Mutating an antibody Fv against the PNT domain of human GA-binding protein alpha

The starting design is an antibody Fv that sits on a largely helical surface of its target, the PNT domain of the human GA-binding protein alpha chain. All structures and binding effects here are inferred by computation, not observed.

Target: AALEGYRKEQERLGIPYDPIQWSTDQVLHWVVWVMKEFSMTDIDLTTLNISGRELCSLNQEDFFQRVPRGEILWSHLELLRKYV

Starting design: VH: QVQLVESGGGVVRPGRSLRLSCAASGFTFSNYSMNWVRQAPGKGLEWVAYIRKDGSKKYYRDSVKGRFTISRDDSKNTLYLQMNSLRTEDTAVYYCARDGNLSNDGSGQYDIMDVWGLGTTVTVSS VL: DIVMTQSPLSLSVTPGEPASISCRSSQSVVNRYEFDLLDWYLQKPGHSPQLLIYLDFTRFSGVPDRFSGSGSGTEYTLKISRVEAEDVGVYYCMQTLQYPLTFGQGTKLEIK

Here is the predicted structure of the unmutated complex.
Amino acid sequence: AALEGYRKEQERLGIPYDPIQWSTDQVLHWVVWVMKEFSMTDIDLTTLNISGRELCSLNQEDFFQRVPRGEILWSHLELLRKYV
Amino acid sequence: QVQLVESGGGVVRPGRSLRLSCAASGFTFSNYSMNWVRQAPGKGLEWVAYIRKDGSKKYYRDSVKGRFTISRDDSKNTLYLQMNSLRTEDTAVYYCARDGNLSNDGSGQYDIMDVWGLGTTVTVSS
Amino acid sequence: DIVMTQSPLSLSVTPGEPASISCRSSQSVVNRYEFDLLDWYLQKPGHSPQLLIYLDFTRFSGVPDRFSGSGSGTEYTLKISRVEAEDVGVYYCMQTLQYPLTFGQGTKLEIK
Repeated sequence: AALEGYRKEQERLGIPYDPIQWSTDQVLHWVVWVMKEFSMTDIDLTTLNISGRELCSLNQEDFFQRVPRGEILWSHLELLRKYV
Repeated sequence: QVQLVESGGGVVRPGRSLRLSCAASGFTFSNYSMNWVRQAPGKGLEWVAYIRKDGSKKYYRDSVKGRFTISRDDSKNTLYLQMNSLRTEDTAVYYCARDGNLSNDGSGQYDIMDVWGLGTTVTVSS
Repeated sequence: DIVMTQSPLSLSVTPGEPASISCRSSQSVVNRYEFDLLDWYLQKPGHSPQLLIYLDFTRFSGVPDRFSGSGSGTEYTLKISRVEAEDVGVYYCMQTLQYPLTFGQGTKLEIK
């Protein structure tokens, strides 16, 4: 369900299926989409001005230092990467 | 502490020039685009100028275009506003503001002014 | 230029009561990725402006959760669920879709 929802957005907006290929604008789009979809608040978007390549290079510890309440984001990213 | 401190304001007659400086500390200045925003006495906020972090793009409000020049010196962590041919309607408190840099892809649409200086006052009167 | 129009321009609120400030843009401020490119600032008396909310709905770090933003396209609202004395000041919306960046006229919030 969550995978299919973002896949539709990717098709509609021309966002690459593989997150490693995302521009910083596309990383931002993904983060905000997940925030809206899962009613997340208090995410500091200024810590995620990174490319998809950089995003995908983060281990779990580094990711949570940037996004302390980012469990849903991390899980969704792993789902997207698994089904590339 | 992340800080911006403006200086160079003063009282001048119309037609004269002033140069404002904004000293940045507590962050890597070269990673951030910067803005000048002004506020006339008793009035609202008015954006004046923008300079991209790499210096490659500058934008100005129409009323100051050709008279004001925004610049930066990353080796000194300093933003500048050169104000020539000053007019009475330029009278305001001038703030420098850091652009929070939500995206680096060159779209130029994700401006957030997340750090502001204390302001410096420019008074242009006869 | 995109004109940002705020209403009301002045608002008196009893402490603990909600407040709502409207901001309308002369054209859509939504970009190709469907972001609402609309920020909110507060200028407390005697102070520099401070960022409250960006991208319409995202609270800046340290901003209390009683502040929220909503809207889309050309119409945006800042809400304060329970006004406190420290919320006094002038609130500005600002569009970031295109240069020149433009602010609304400001809404002065006072305590009754």

Numbering runs sequentially along each chain, not by an antibody scheme. The heavy CDR3 loop hydrogen-bonds to target Ser23, Thr24, Asp25 and Asn49, and rests heavy Leu102 against target Leu45 and Thr46. Light Tyr33, Phe35 and Phe57 line the target's helix from Asp25 to Lys36, while light Tyr54 and Thr58 meet target Leu45. Each mutant is made from, and compared with, the reference: the best design so far.

1. Heavy Asp105 hydrogen-bonds to target Ser23, Thr24 and the backbone of Asp25, close to that residue's negative charge. Is the heavy Asp105Gly mutant likely to gain or lose affinity?

Result: It is predicted to lose affinity, and the reference stays. Glycine only grazes target Thr24, and neighboring heavy Ser103 and Asn104 also lose hydrogen bonds. Losing this polar network probably costs more than removing the charge repulsion saves.

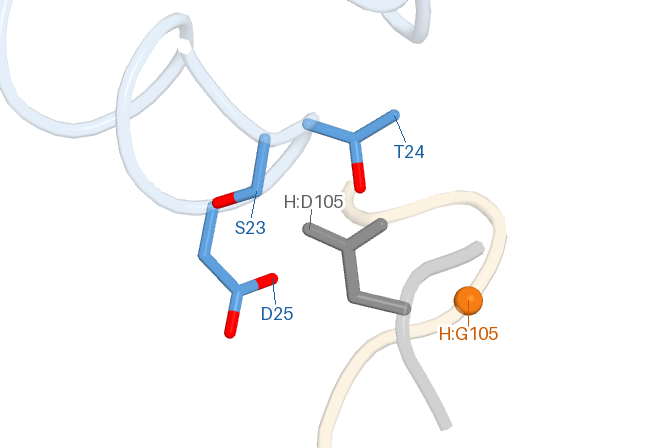
Heavy Asp105Gly is shown with the old side chain gray, the new residue orange, and target Ser23, Thr24 and Asp25 blue. Each close-up shows one of several predicted models, with close polar atoms joined by dashes; the text follows the consensus of the predictions, so the two can differ.

2. Light Tyr33 lies against target Ile15, Asp25, Gln26 and His29, hydrogen-bonding to Gln26. Heavy Gly100 and light Tyr99 make no lasting contact. What do heavy Gly100Glu, light Tyr33Arg and light Tyr99Leu together do to binding?

Result: They greatly weaken predicted binding and are dropped. Light Arg33 forms a salt bridge with target Asp25 but gives up the ring's other partners. Heavy Glu100 reaches target Thr46 and Asn49, while light Leu99 stays out of contact. Lost aromatic packing may contribute, though the mutations are not separated here.

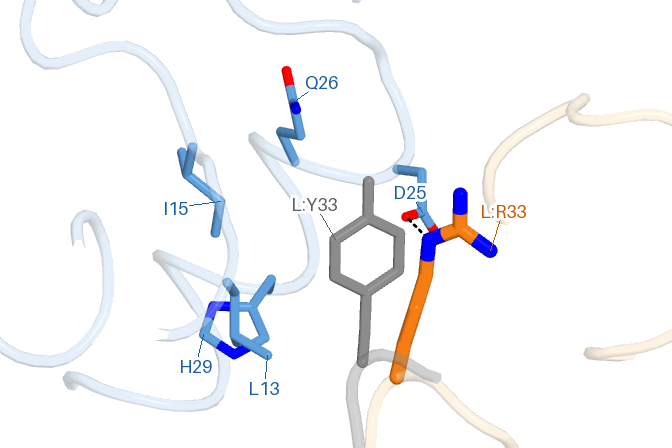
Light Tyr33Arg is shown with target Leu13, Ile15, Asp25, Gln26 and His29.

3. Light Tyr54, in the framework, leans on target Leu45 and hydrogen-bonds to its backbone. Is binding better after light Tyr54Phe, or not?

Result: Not better; predicted binding is about unchanged, so the reference stays. Phenylalanine loses the hydrogen bond but still covers target Leu45, suggesting that the hydroxyl adds little.

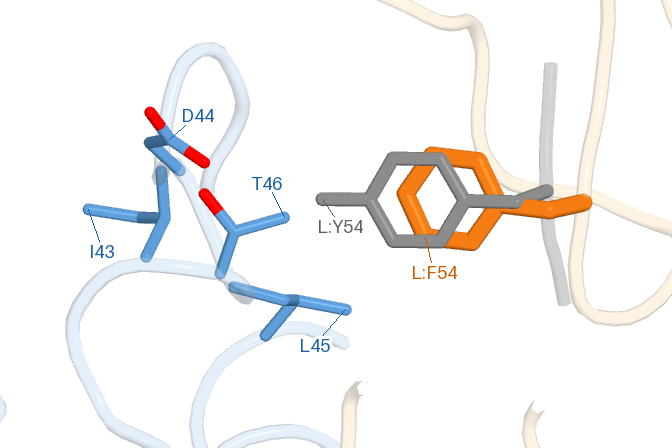
Light Tyr54Phe is shown with target Ile43, Asp44, Leu45 and Thr46.

4. Heavy Asp105Gln puts a longer, neutral side chain in place of the acid bonded to target Ser23, Thr24 and Asp25. Is this mutant a worse binder than the reference?

Result: No, it is predicted to bind about the same, and it is not kept. Glutamine rests against target Ser23 and Thr24 and retains the backbone hydrogen bond to Thr24. This packing, which glycine cannot supply, may combine with reduced repulsion to offset the lost side-chain bonds.

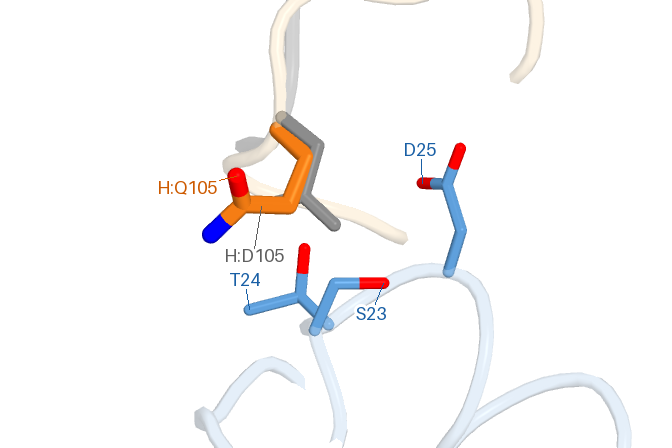
Heavy Asp105Gln is shown with target Ser23, Thr24 and Asp25.

5. The backbone of heavy Asn101 bonds to target Asn49, heavy Tyr110 touches target Asp25 and Leu28, and light Tyr54 holds target Leu45. How do heavy Asn101Thr, heavy Tyr110Lys and light Tyr54Trp look for binding?

Result: Poor; predicted binding deteriorates sharply, and the reference stays. The mutant cannot be placed reliably on the target, so contacts cannot explain the loss or assign it to one mutation.

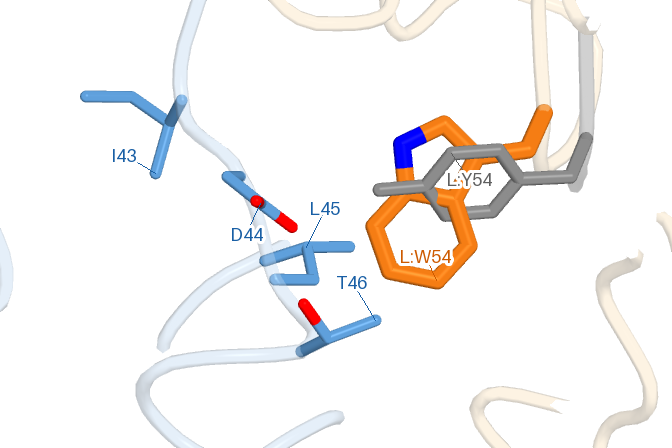
Light Tyr54Trp is shown with target Ile43, Asp44, Leu45 and Thr46.

6. Heavy Leu102 nestles against target Leu45 and Thr46, while light Leu55 in CDR2 only brushes target Val32 and Leu45. Is a mutant with heavy Leu102Ala and light Leu55Trp likely to gain or lose affinity?

Result: It is expected to lose a great deal of affinity and is set aside. No dependable binding geometry emerges. Alanine may remove useful hydrophobic contact, tryptophan may crowd the interface, or both.

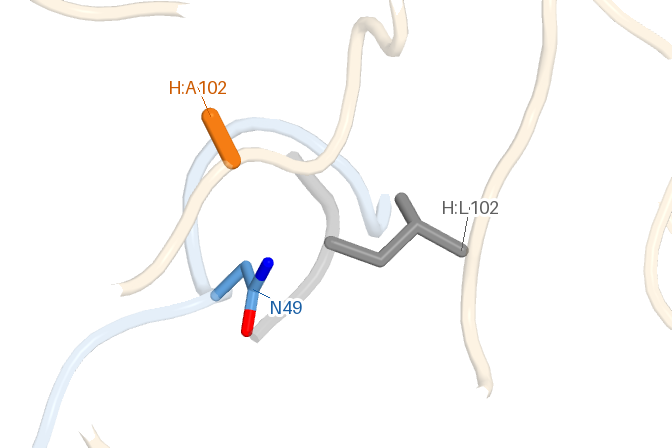
Heavy Leu102Ala is shown with target Asn49, the old binder being laid onto the new pose.

7. Heavy Asp105 bonds to the target from Ser23 to Asp25. In light CDR1, Arg32 skims target Leu13, and Phe35 presses on target Leu28, His29 and Val32. What do heavy Asp105His, light Arg32Trp and light Phe35Asn do to binding?

Result: They severely weaken computed binding and are dropped. The complex is too uncertain for new contacts to be read. Polar asparagine plausibly suits target Leu28 and Val32 poorly, but either other mutation could also be responsible.

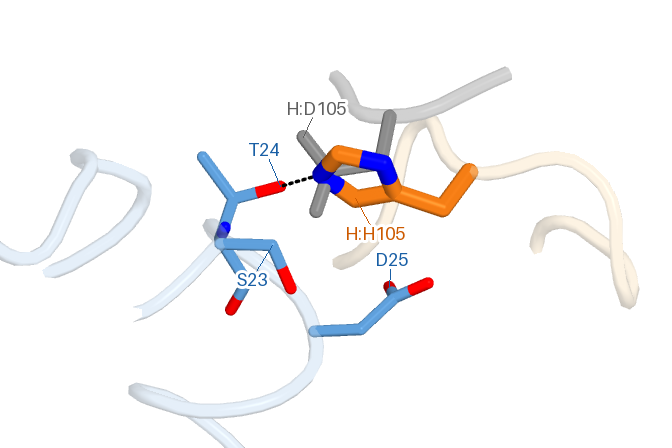
Heavy Asp105His is shown with target Ser23, Thr24 and Asp25.

8. Heavy Ser107 has only glancing contact with target Asp25, and light Tyr54 engages target Leu45. Is binding better after heavy Ser107Asn with light Tyr54Phe, or not?

Result: It is predicted to be slightly worse, and the reference stays. Light Phe54 still meets target Leu45, but heavy Asn107 finds no stable partner, and heavy Asp105 loses hydrogen bonds to target Ser23 and Thr24. Since light Tyr54Phe alone changes little, the asparagine may be unsettling the heavy loop.

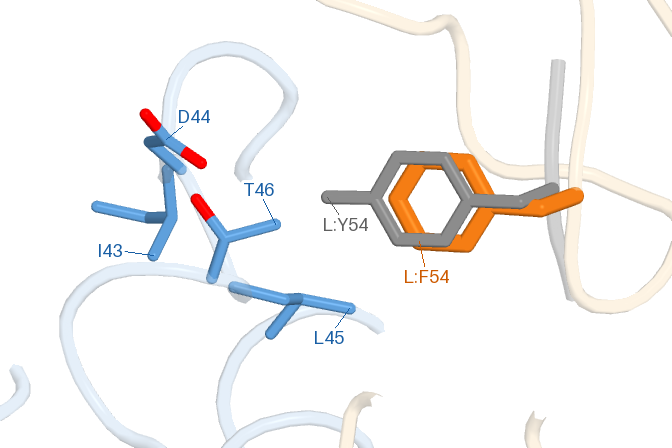
Light Tyr54Phe is shown beside target Ile43, Asp44, Leu45 and Thr46.

9. Heavy Asn31 in CDR1 and Gly108 in CDR3 have no consistent target contact, and heavy Ser107 just reaches target Asp25. After heavy Asn31Ser, Ser107Pro and Gly108Ile, is the mutant a worse binder than the reference?

Result: No, it is predicted to bind better, and all three mutations enter the reference. Heavy Pro107 and Ile108 only graze target Asp25, and heavy Ser31 remains out of contact. Elsewhere, light Tyr33 gains contact with target Leu13 and a hydrogen bond to Asp25, and the light Glu34 backbone bonds to target Lys36. Heavy Asp105 escapes the charge of target Asp25, although its loop loses bonds to target Ser23 and Asn49. Adding proline and replacing glycine may stiffen the loop favorably, but no single mutation can be credited.

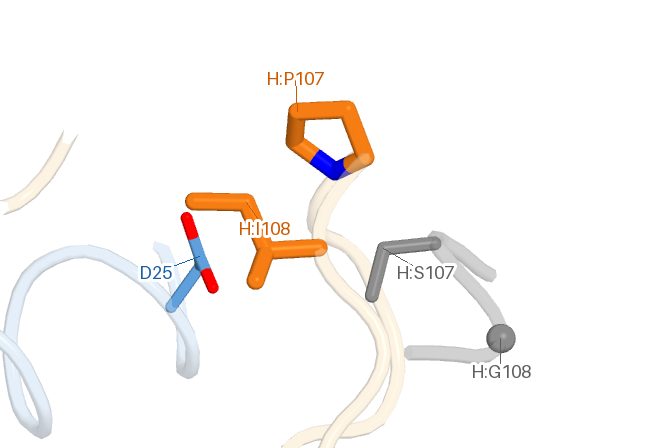
Heavy Ser107Pro and Gly108Ile are shown with target Asp25.

10. Light Tyr33 now lies across target Leu13, Asp25 and His29 and hydrogen-bonds to Asp25. How does light Tyr33Arg alone look for binding?

Result: Poor; modelled binding deteriorates, so tyrosine stays. Arginine pairs with target Asp25 and still touches His29, but loses Leu13. The salt bridge apparently cannot replace the ring's broader packing.

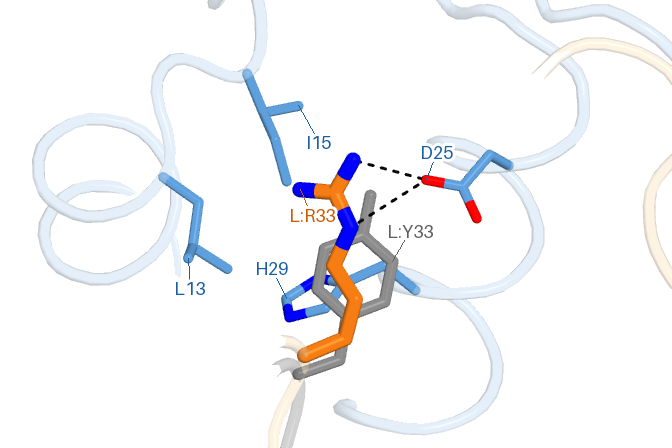
Light Tyr33Arg is shown with target Leu13, Ile15, Asp25 and His29.

11. Heavy Asn104 hydrogen-bonds to target Thr24 and Asn49, and heavy Asp105 to target Thr24 and Asp25. Light Asp36 scarcely meets target Lys36. Is a mutant with heavy Asn104Ser, heavy Asp105Tyr and light Asp36Trp likely to gain or lose affinity?

Result: A large loss is predicted, and the reference stays. With no trustworthy placement of the mutant, the cause remains open. Disrupted hydrogen bonding and crowding by the new rings are both possible.

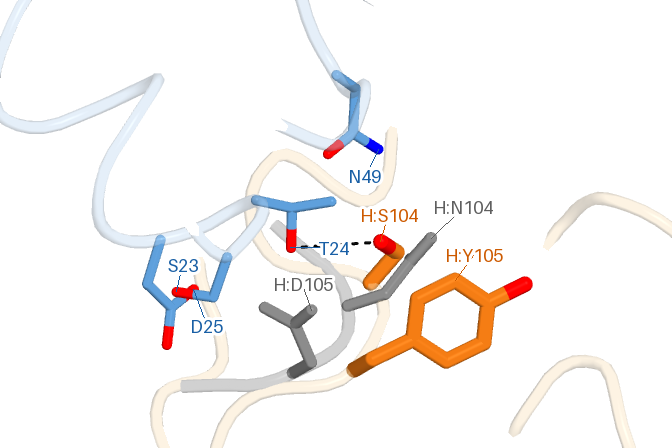
Heavy Asp105Tyr and Asn104Ser are shown with target Ser23, Thr24, Asp25 and Asn49.

12. Light Thr58 in CDR2 sits against target Met35 and Leu45. What does light Thr58Val do to binding?

Result: It strengthens predicted binding and joins the reference. The contacts are unchanged. Valine has nearly the shape of threonine, with a methyl group in place of the hydroxyl, and probably suits these two nonpolar partners better.

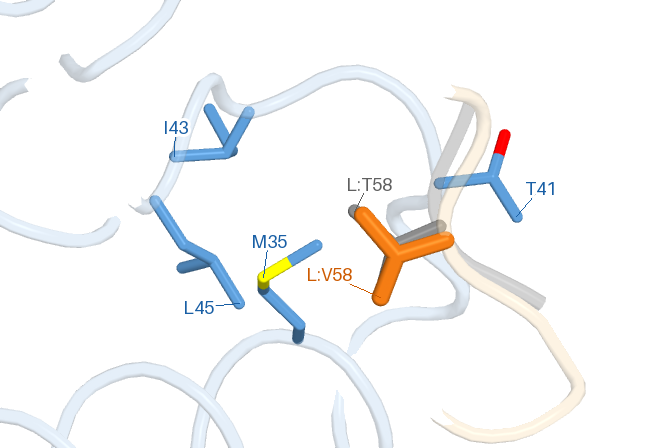
Light Thr58Val is shown with target Met35, Thr41, Ile43 and Leu45.

13. Heavy Gly106 brushes target Asp25, and light Tyr33 covers target Leu13, Asp25 and His29. Is binding better after heavy Gly106Lys with light Tyr33His, or not?

Result: It is predicted to be far worse, and neither mutation is kept. Light His33 hydrogen-bonds to target Asp25 but leaves Leu13 and His29, while heavy Lys106 hardly engages target Asp25. Heavy Pro107 and Ile108 settle onto that aspartate, and heavy Leu102 loses target Leu45 and Thr46. Packing lost by both chains may explain the decline, though each mutation's share is unknown.

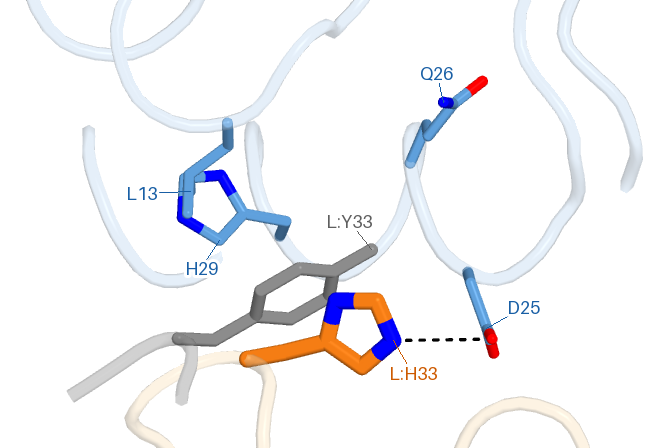
Light Tyr33His is shown with target Leu13, Asp25, Gln26 and His29.

14. In light CDR1, Asn31 has no regular target partner, while Glu34 forms a salt bridge with target Arg12 and bonds through its backbone to target Lys36. After light Asn31Asp and Glu34Asp, is the mutant a worse binder than the reference?

Result: No, it is predicted to bind slightly better and becomes the reference. Light Asp34 keeps both interactions, and light Asp31 makes no steady contact. Light Arg32 gains a salt bridge with target Asp25. That may help, perhaps tempered by like charges approaching: light Asp34 near target Glu9, and heavy Asp105 near target Asp25. Neither mutation is tested alone.

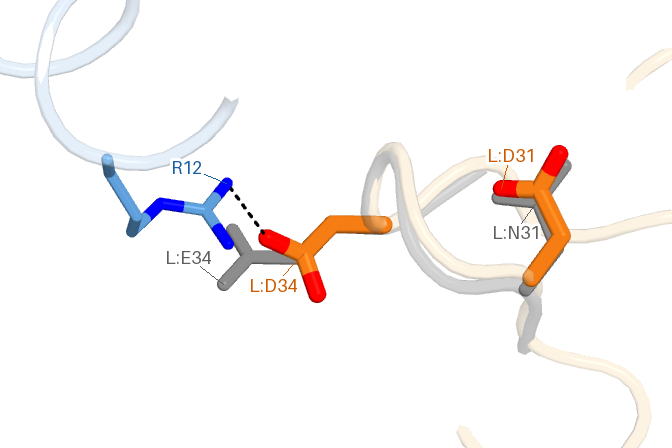
Light Glu34Asp and Asn31Asp are shown with target Arg12.

15. Light Phe35 rests on target Leu28, His29 and Val32. How does light Phe35Ile look for binding?

Result: Unremarkable, with predicted binding about unchanged, so phenylalanine stays. Isoleucine keeps target Leu28 and Val32 but loses His29. Light Asp36 gains a salt bridge with target Lys36, while heavy Asn104 and Asp105 lose hydrogen bonds to target Thr24. Hydrophobic character may matter more here than an aromatic ring.

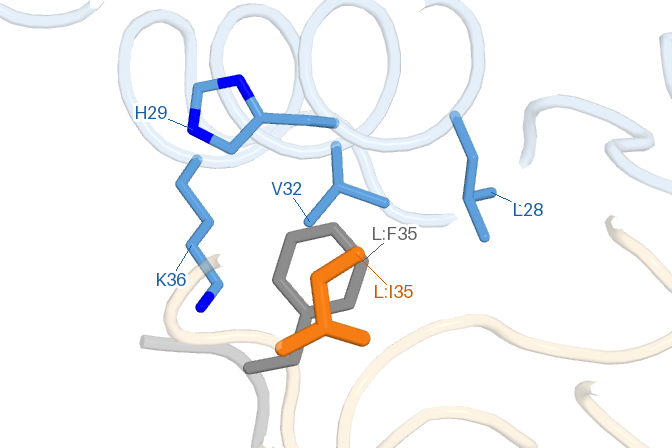
Light Phe35Ile is shown with target Leu28, His29, Val32 and Lys36.

The best design is mutant 14, which has a confidently modelled interface and is predicted to bind far better than the start. It carries heavy Asn31Ser, Ser107Pro and Gly108Ile, and light Asn31Asp, Glu34Asp and Thr58Val.

Final design: VH: QVQLVESGGGVVRPGRSLRLSCAASGFTFSSYSMNWVRQAPGKGLEWVAYIRKDGSKKYYRDSVKGRFTISRDDSKNTLYLQMNSLRTEDTAVYYCARDGNLSNDGPIQYDIMDVWGLGTTVTVSS VL: DIVMTQSPLSLSVTPGEPASISCRSSQSVVDRYDFDLLDWYLQKPGHSPQLLIYLDFVRFSGVPDRFSGSGSGTEYTLKISRVEAEDVGVYYCMQTLQYPLTFGQGTKLEIK

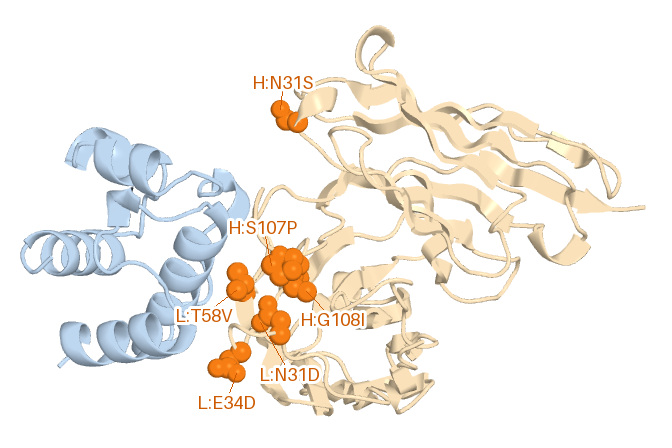
The whole final complex is shown with the target pale blue, the binder pale orange, and side chains that differ from the start as orange spheres.

For this target, the predictions favor nonpolar cover over its Leu28, Val32, Met35 and Leu45. Heavy Leu102 and Tyr110 supply it, along with light Phe35, Tyr54, Phe57 and Val58. On the light chain, valine is preferred to threonine at 58, isoleucine is tolerated at 35, and phenylalanine is tolerated at 54. Light position 33 does best with tyrosine, which spans target Leu13, Asp25 and His29.

Around this patch, the favored design hydrogen-bonds to target Thr24, Asp25 and Asn49 through heavy CDR3, where position 105 accepts aspartate or glutamine. Heavy Pro107 and Ile108 are favored as a set with heavy Ser31. Light Arg32, Asp34 and Arg59 offer opposite charges to target Asp25, Arg12 and Asp42, respectively.

The predictions discourage glycine at heavy 105 and trading light Tyr33 for a salt bridge. They also disfavor the combinations that introduce bulky rings while replacing established contact residues, although the individual effects within those combinations remain unresolved.